A binder for this site on a RidA family protein from Actinomycetes has two kinds of chemistry to satisfy at once. The helices expose alanine-rich patches that offer little for a side chain to grip, and around them lie aspartates, arginines and other polar groups that give up water when covered. The binder is an antibody Fv, and all the structures and binding effects described here are inferred by computation, not observed.

The target sequence is: MSAALTPPPAQTFRAVTGTLVMFAGVVGVDDAWRPVKGSFLDEAAAVFARLNSNLADAGLDRDSVVSARCYLTDFADFADFNVAWQAFFGPGAPPRTTIGATLHPPFRFEIEIVAEKPAPAIAPEKGTHP

The starting antibody is: VH: QVQLQQSGAELVKPGASVKLSCKASGYTYTYFTIYWVKQRPGQGLEWIGEILFSSGITNFNEKFKSKATLTVDKSSSTAYMQLSSLTSEDSAVYYCTRGLVLNYWGQGTLVTVSA VL: DIQMTQSPASLSVSVGETVTITCRASENIGQLLAWYQQKQGKSPQLLVYAVSKLADGVPSRFSGSGSGTQYSLKINSLQSEDFGSYYCQHNVKGSITFGGGTKLEIK

Numbering runs sequentially along each chain. Antibody residues are labelled heavy or light, and all other residues belong to the target. The starting antibody serves as the best design so far until a variant surpasses it.

Light G94Q, in CDR-L3, leaves predicted binding about the same. The glycine makes a main-chain hydrogen bond with target Ala87, whereas the glutamine finds no lasting partner. The contacts do not explain why that loss costs so little, and the glycine stays.

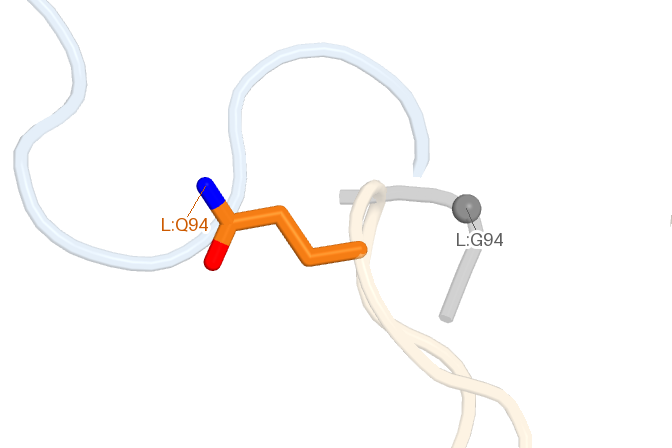
Light G94Q, with the old binder laid onto the new pose and the old residue gray, the new orange, and no target residue (blue in the close-ups) near enough to draw. Dashes in these pictures mark polar contacts in a single prediction; some don't hold up in repeat predictions, and the text doesn't count them.

Heavy F32P, in CDR-H1, is predicted to bind more weakly. The phenylalanine only grazes target Ala49, while the proline rests against Ala45 and Ala46, and salt bridges appear from heavy Lys74 to Asp31 and from heavy Arg98 to Asp42. These gains do not account for the result. Proline may strain the loop, or the aromatic ring may be needed to support it.

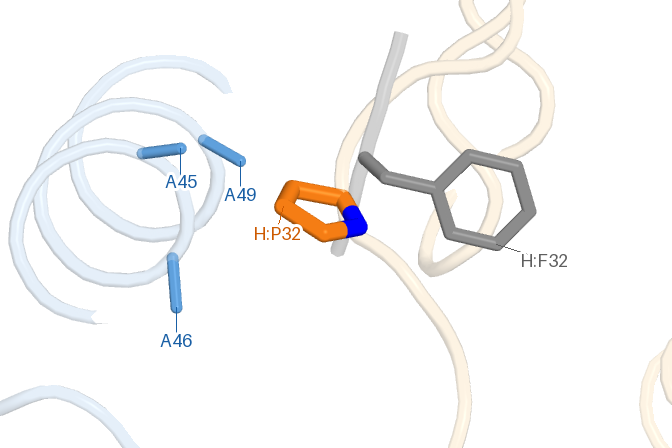
Heavy F32P with target Ala45, Ala46 and Ala49.

With light Y49R, the antibody is far less likely to bind, by the model. This framework tyrosine lies against target Leu41 and Asp80. Arginine might seem a natural partner for the aspartate, but the variant cannot be placed reliably on the target. A flexible, charged side chain is probably a poor substitute for a ring beside the leucine.

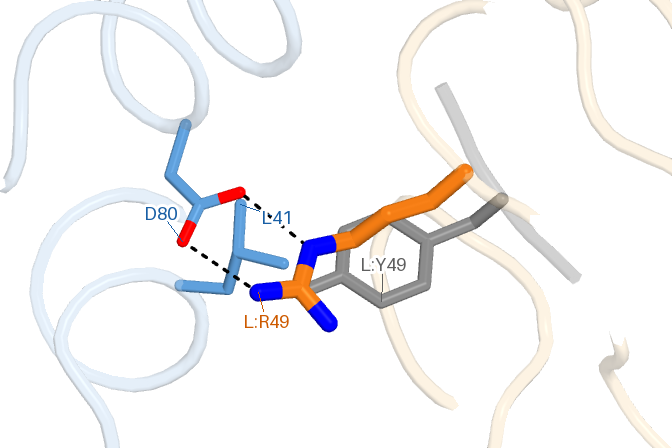
Light Y49R with target Leu41 and Asp80.

Heavy L100F, in CDR-H3, is expected to hurt binding badly. The leucine sits against target Ala45 and Ala84, bridging two helices. With phenylalanine the model settles on no dependable complex, which suggests that a broad, rigid ring fits this spot poorly even though it is hydrophobic.

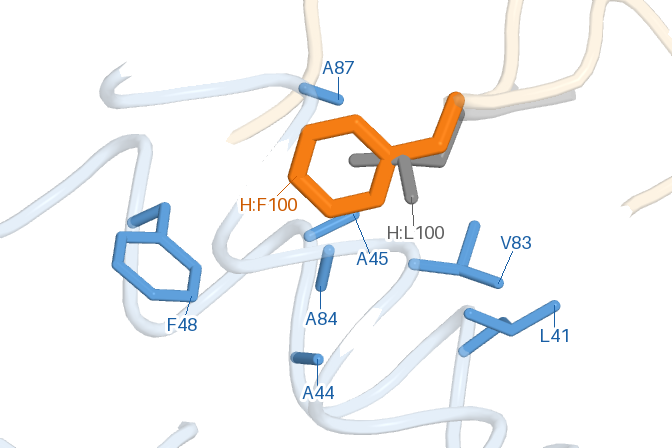
Heavy L100F among target residues including Ala45, Phe48 and Ala84.

The CDR-H2 replacement heavy I57N is predicted to diminish binding. Isoleucine leans on target Asn52 and Ala56, but asparagine keeps neither contact, and the hydrogen bond from heavy Ser54 to Ser53 also disappears. The nonpolar side chain seems to hold this loop against the helix.

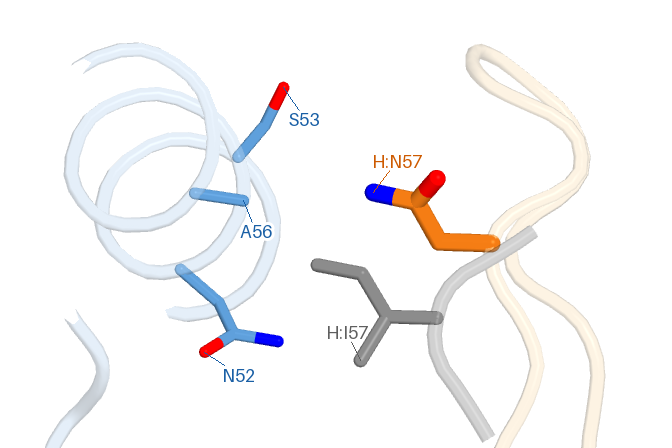
Heavy I57N with target Asn52, Ser53 and Ala56.

Heavy Y104L, at the end of CDR-H3, makes the antibody less likely to bind, by the model. The tyrosine just brushes target Asp42, and the leucine makes no persistent contact. So faint a contact explains little, although leucine lacks both the reach and the hydroxyl to engage a carboxylate.

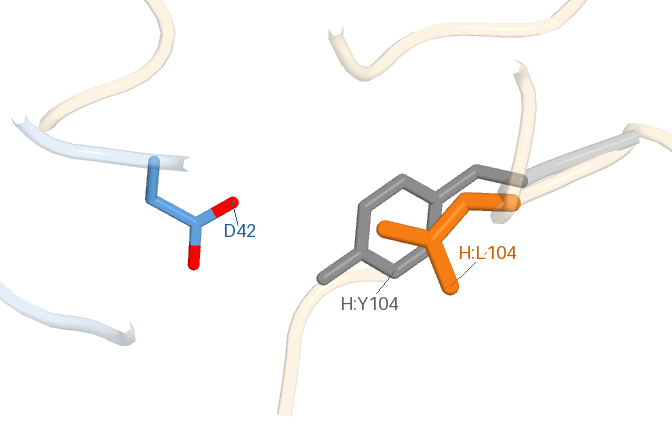
Heavy Y104L with target Asp42.

Light Y49H is predicted to bind much more weakly. Where tyrosine covers target Leu41 and Asp80, histidine leaves the binding geometry uncertain. Aromatic character alone is evidently not enough, perhaps because this smaller, more polar ring neither covers the leucine well nor extends to the aspartate.

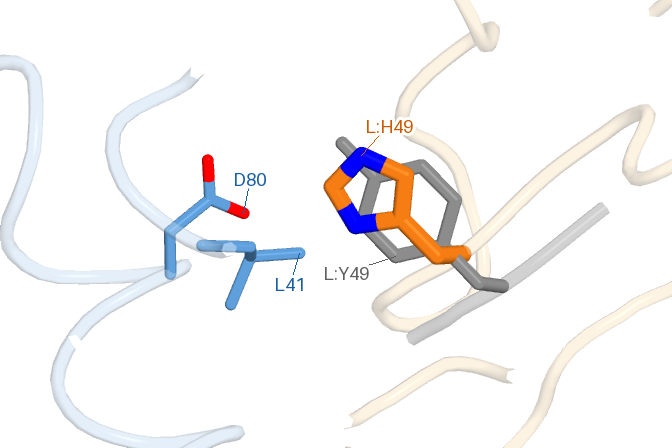
Light Y49H with target Leu41 and Asp80.

For heavy Y31W, in CDR-H1, the prediction is a sharp drop in binding. The tyrosine nestles among target Asp30, Ala49 and Arg50, between a loop and a helix. Tryptophan yields no trustworthy arrangement, plausibly because its double ring is too wide for that space.

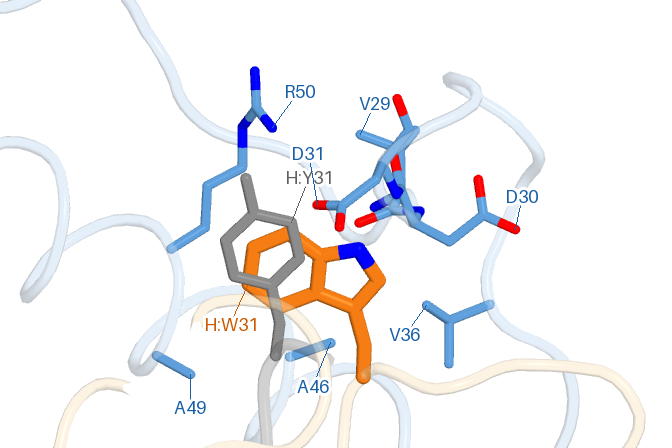
Heavy Y31W among target residues including Asp30, Ala49 and Arg50.

Heavy Y104R is expected to hurt binding severely. The tyrosine's light touch on target Asp42 could in principle become a salt bridge, but no convincing complex emerges. The contacts cannot explain a loss this large; the ring may also help to shape the base of CDR-H3.

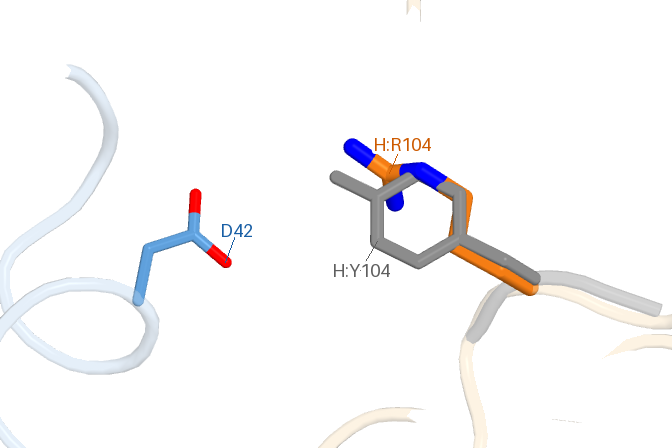
Heavy Y104R with target Asp42.

Heavy T33Y, in CDR-H1, is predicted to bind more tightly. Threonine has no consistent contact with the target, whereas tyrosine reaches Ala49 and forms a hydrogen bond with Asn52. Heavy Leu52 loses its own contact with Asn52, apparently an affordable price. A ring tipped with a hydroxyl suits an alanine next to an amide, and this variant becomes the best design so far.

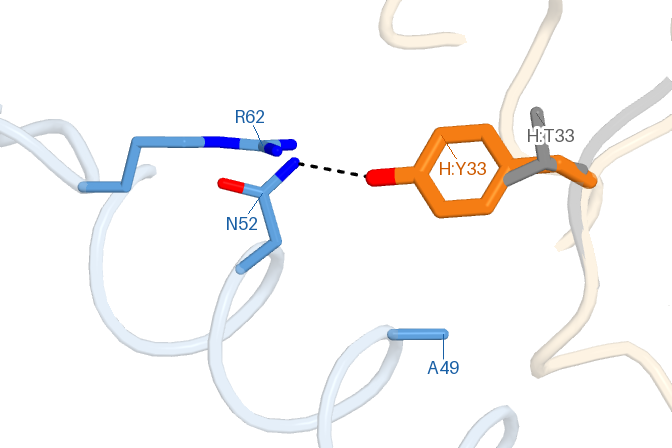
Heavy T33Y with target Ala49, Asn52 and Arg62.

On that background, heavy Y31D is predicted to diminish binding. The tyrosine here contacts target Asp30, Ala46 and Arg50. Aspartate touches Ala49 and Arg50, forming both a salt bridge and a hydrogen bond to the arginine's backbone, but it gives up Asp30 and Ala46. The ion pair probably cannot repay the lost ring surface and the cost of bringing a negative charge near Asp30 and Asp31.

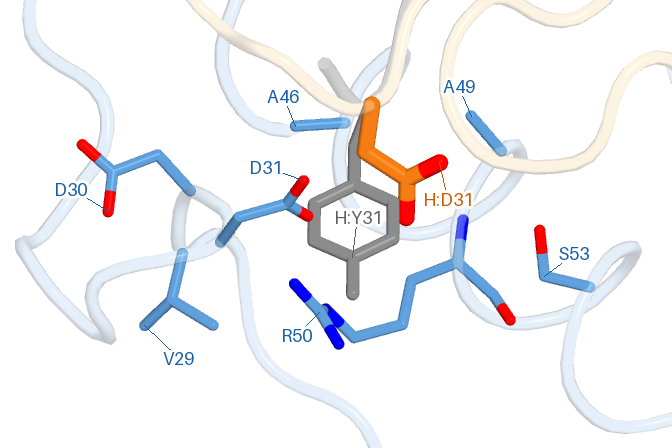
Heavy Y31D among target residues including Asp30, Asp31, Ala46 and Arg50.

The heavy Y104W variant is less likely to bind, by the model. In the best design so far, the tyrosine donates a hydrogen bond to target Asp42, which tryptophan merely skims. Taken with leucine and arginine, this suggests that the position needs tyrosine's particular pairing of ring shape and hydroxyl.

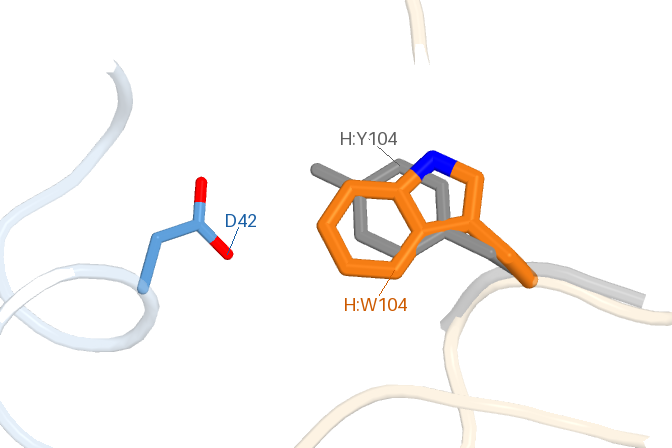
Heavy Y104W with target Asp42.

Heavy S55K, in CDR-H2, is expected to help binding. Serine scarcely reaches target Ser53, while lysine lays its long side chain against that residue and forms a salt bridge with Asp57. The charge pair is added with almost no existing contact to sacrifice, which likely explains the gain. The lysine joins heavy Tyr33 in the best design so far.

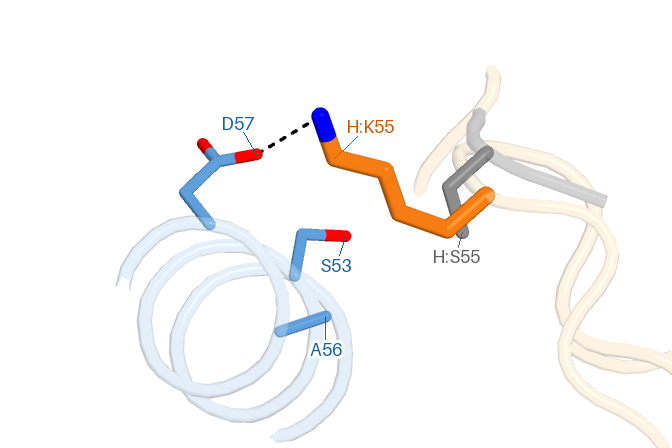
Heavy S55K with target Ser53, Ala56 and Asp57.

Light Y49F is predicted to bind more weakly. The tyrosine now rests on target Leu41 and hydrogen-bonds to Asp80, and phenylalanine keeps only the leucine contact. Since the two differ by just a hydroxyl, that group appears to matter. The six-membered ring seems to contribute too, as arginine and histidine fare worse, albeit on an earlier background.

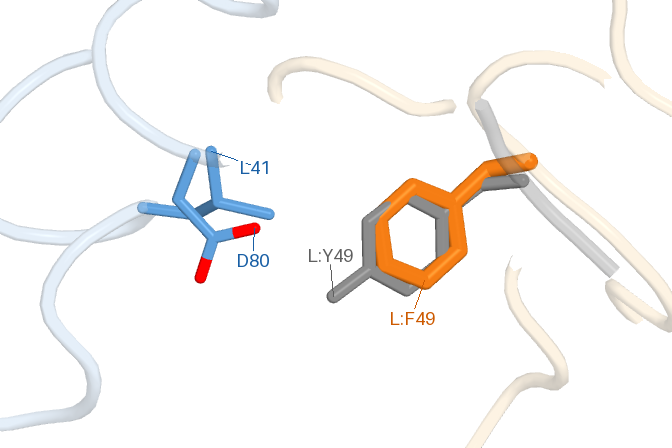
Light Y49F with target Leu41 and Asp80.

Heavy L100Y is expected to hurt binding. Leucine touches target Ala45, Val83 and Ala84; tyrosine keeps the two alanines, loses Val83 and reaches Phe48 and Ala87. The wider footprint does not translate into a better fit. As with phenylalanine, the ring may be too bulky to let the surrounding interface settle.

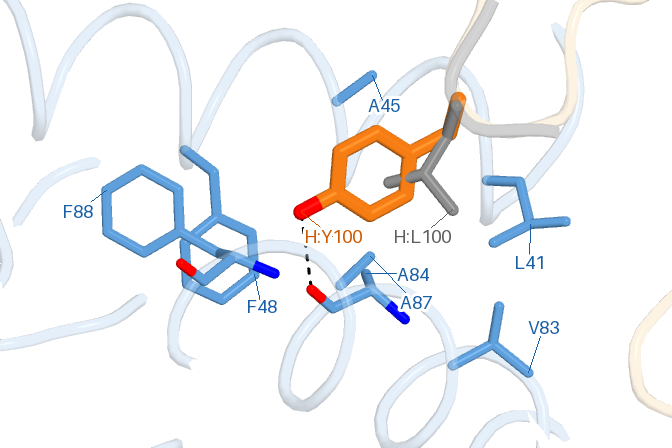
Heavy L100Y among target residues including Ala45, Phe48, Ala84 and Ala87.

By the model, heavy Y31E is less likely to bind. Tyrosine now spans target Asp30, Asp31, Ala49, Arg50 and Ser53. Glutamate stays against Ala49 and Arg50, with a salt bridge to the arginine and a hydrogen bond to Ser53, and heavy Leu100 picks up Ala87. Contact with both loop aspartates is lost, however. Both acidic replacements thus pair with Arg50 and still fall short, suggesting that a neutral ring better suits this mixture of charges.

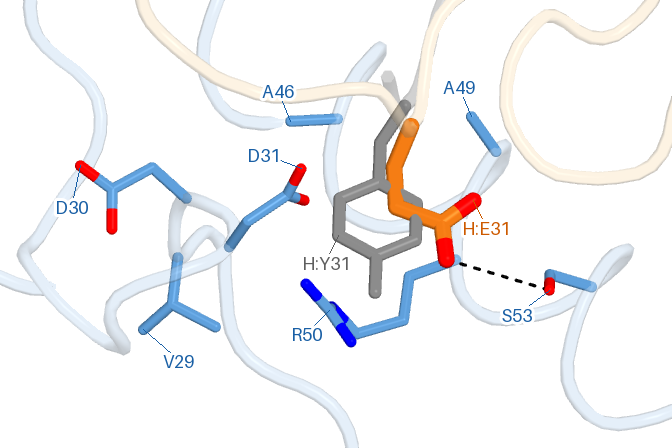
Heavy Y31E among target residues including Asp30, Asp31, Arg50 and Ser53.

Heavy L100I is predicted to boost binding. Isoleucine keeps the leucine's contacts with target Ala45 and Ala84 and exchanges Val83 for Ala44. Elsewhere, heavy Tyr27 comes to lie against Asp30 and hydrogen-bonds to it. The volume is unchanged, so branching nearer the backbone presumably fits the alanines better and may adjust how the antibody sits. This replacement is kept.

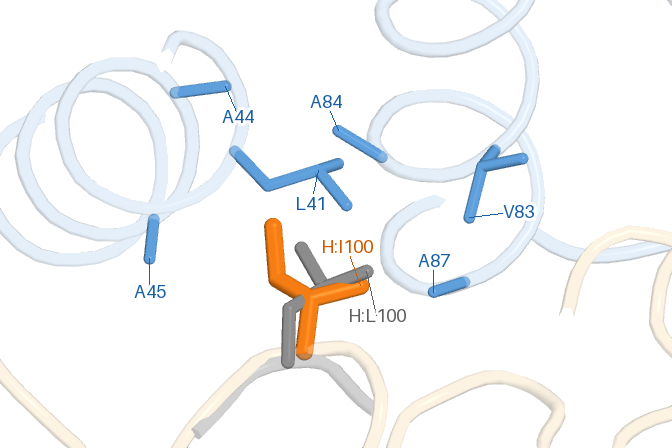
Heavy L100I among target residues including Ala44, Ala45, Val83 and Ala84.

The best design overall combines heavy T33Y, S55K and L100I. It is predicted to bind far more tightly than the starting antibody, and its interface is modelled with confidence.

Its sequence is: VH: QVQLQQSGAELVKPGASVKLSCKASGYTYTYFYIYWVKQRPGQGLEWIGEILFSKGITNFNEKFKSKATLTVDKSSSTAYMQLSSLTSEDSAVYYCTRGIVLNYWGQGTLVTVSA VL: DIQMTQSPASLSVSVGETVTITCRASENIGQLLAWYQQKQGKSPQLLVYAVSKLADGVPSRFSGSGSGTQYSLKINSLQSEDFGSYYCQHNVKGSITFGGGTKLEIK

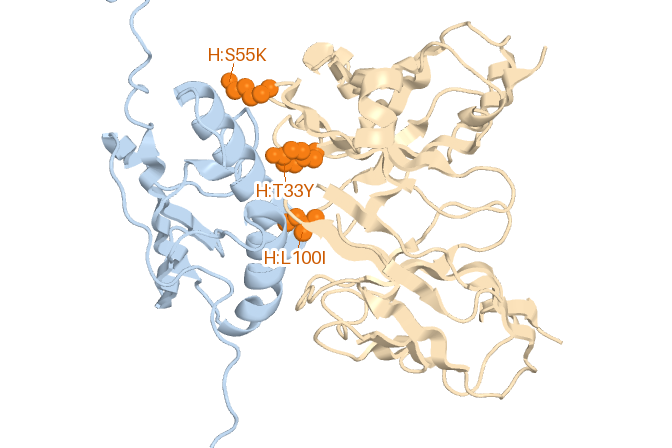
The whole final complex, with the target pale blue, the antibody pale orange and the side chains that differ from the start as orange spheres.

The predictions for this target favor compact aliphatic side chains against the helical alanines. Isoleucine at heavy 100 suits target Ala44, Ala45 and Ala84, and isoleucine is preferred to asparagine at heavy 57. Where nonpolar surface meets polar groups, they favor tyrosine: at heavy 31 between Asp30 and Arg50, at heavy 33 over Ala49 with hydrogen bonds to Asn52 and Arg62, at heavy 104 beside Asp42, and at light 49 across Leu41 and Asp80. Lysine at heavy 55 supplies a partner for Asp57.

Other modelled contacts complete the interface, though no variant tests them. Heavy Tyr27, Tyr29 and Thr30 hold the target loop around Asp30 and Asp31, light Lys53 pairs with Asp80, and light Lys93 pairs with Asp63.

The predictions argue against aromatic rings at heavy 100, proline at heavy 32, tryptophan at heavy 31 or 104, and removing the hydroxyl at light 49. Above all, they disfavor trading an interface tyrosine for a charged residue simply because an opposite charge lies nearby.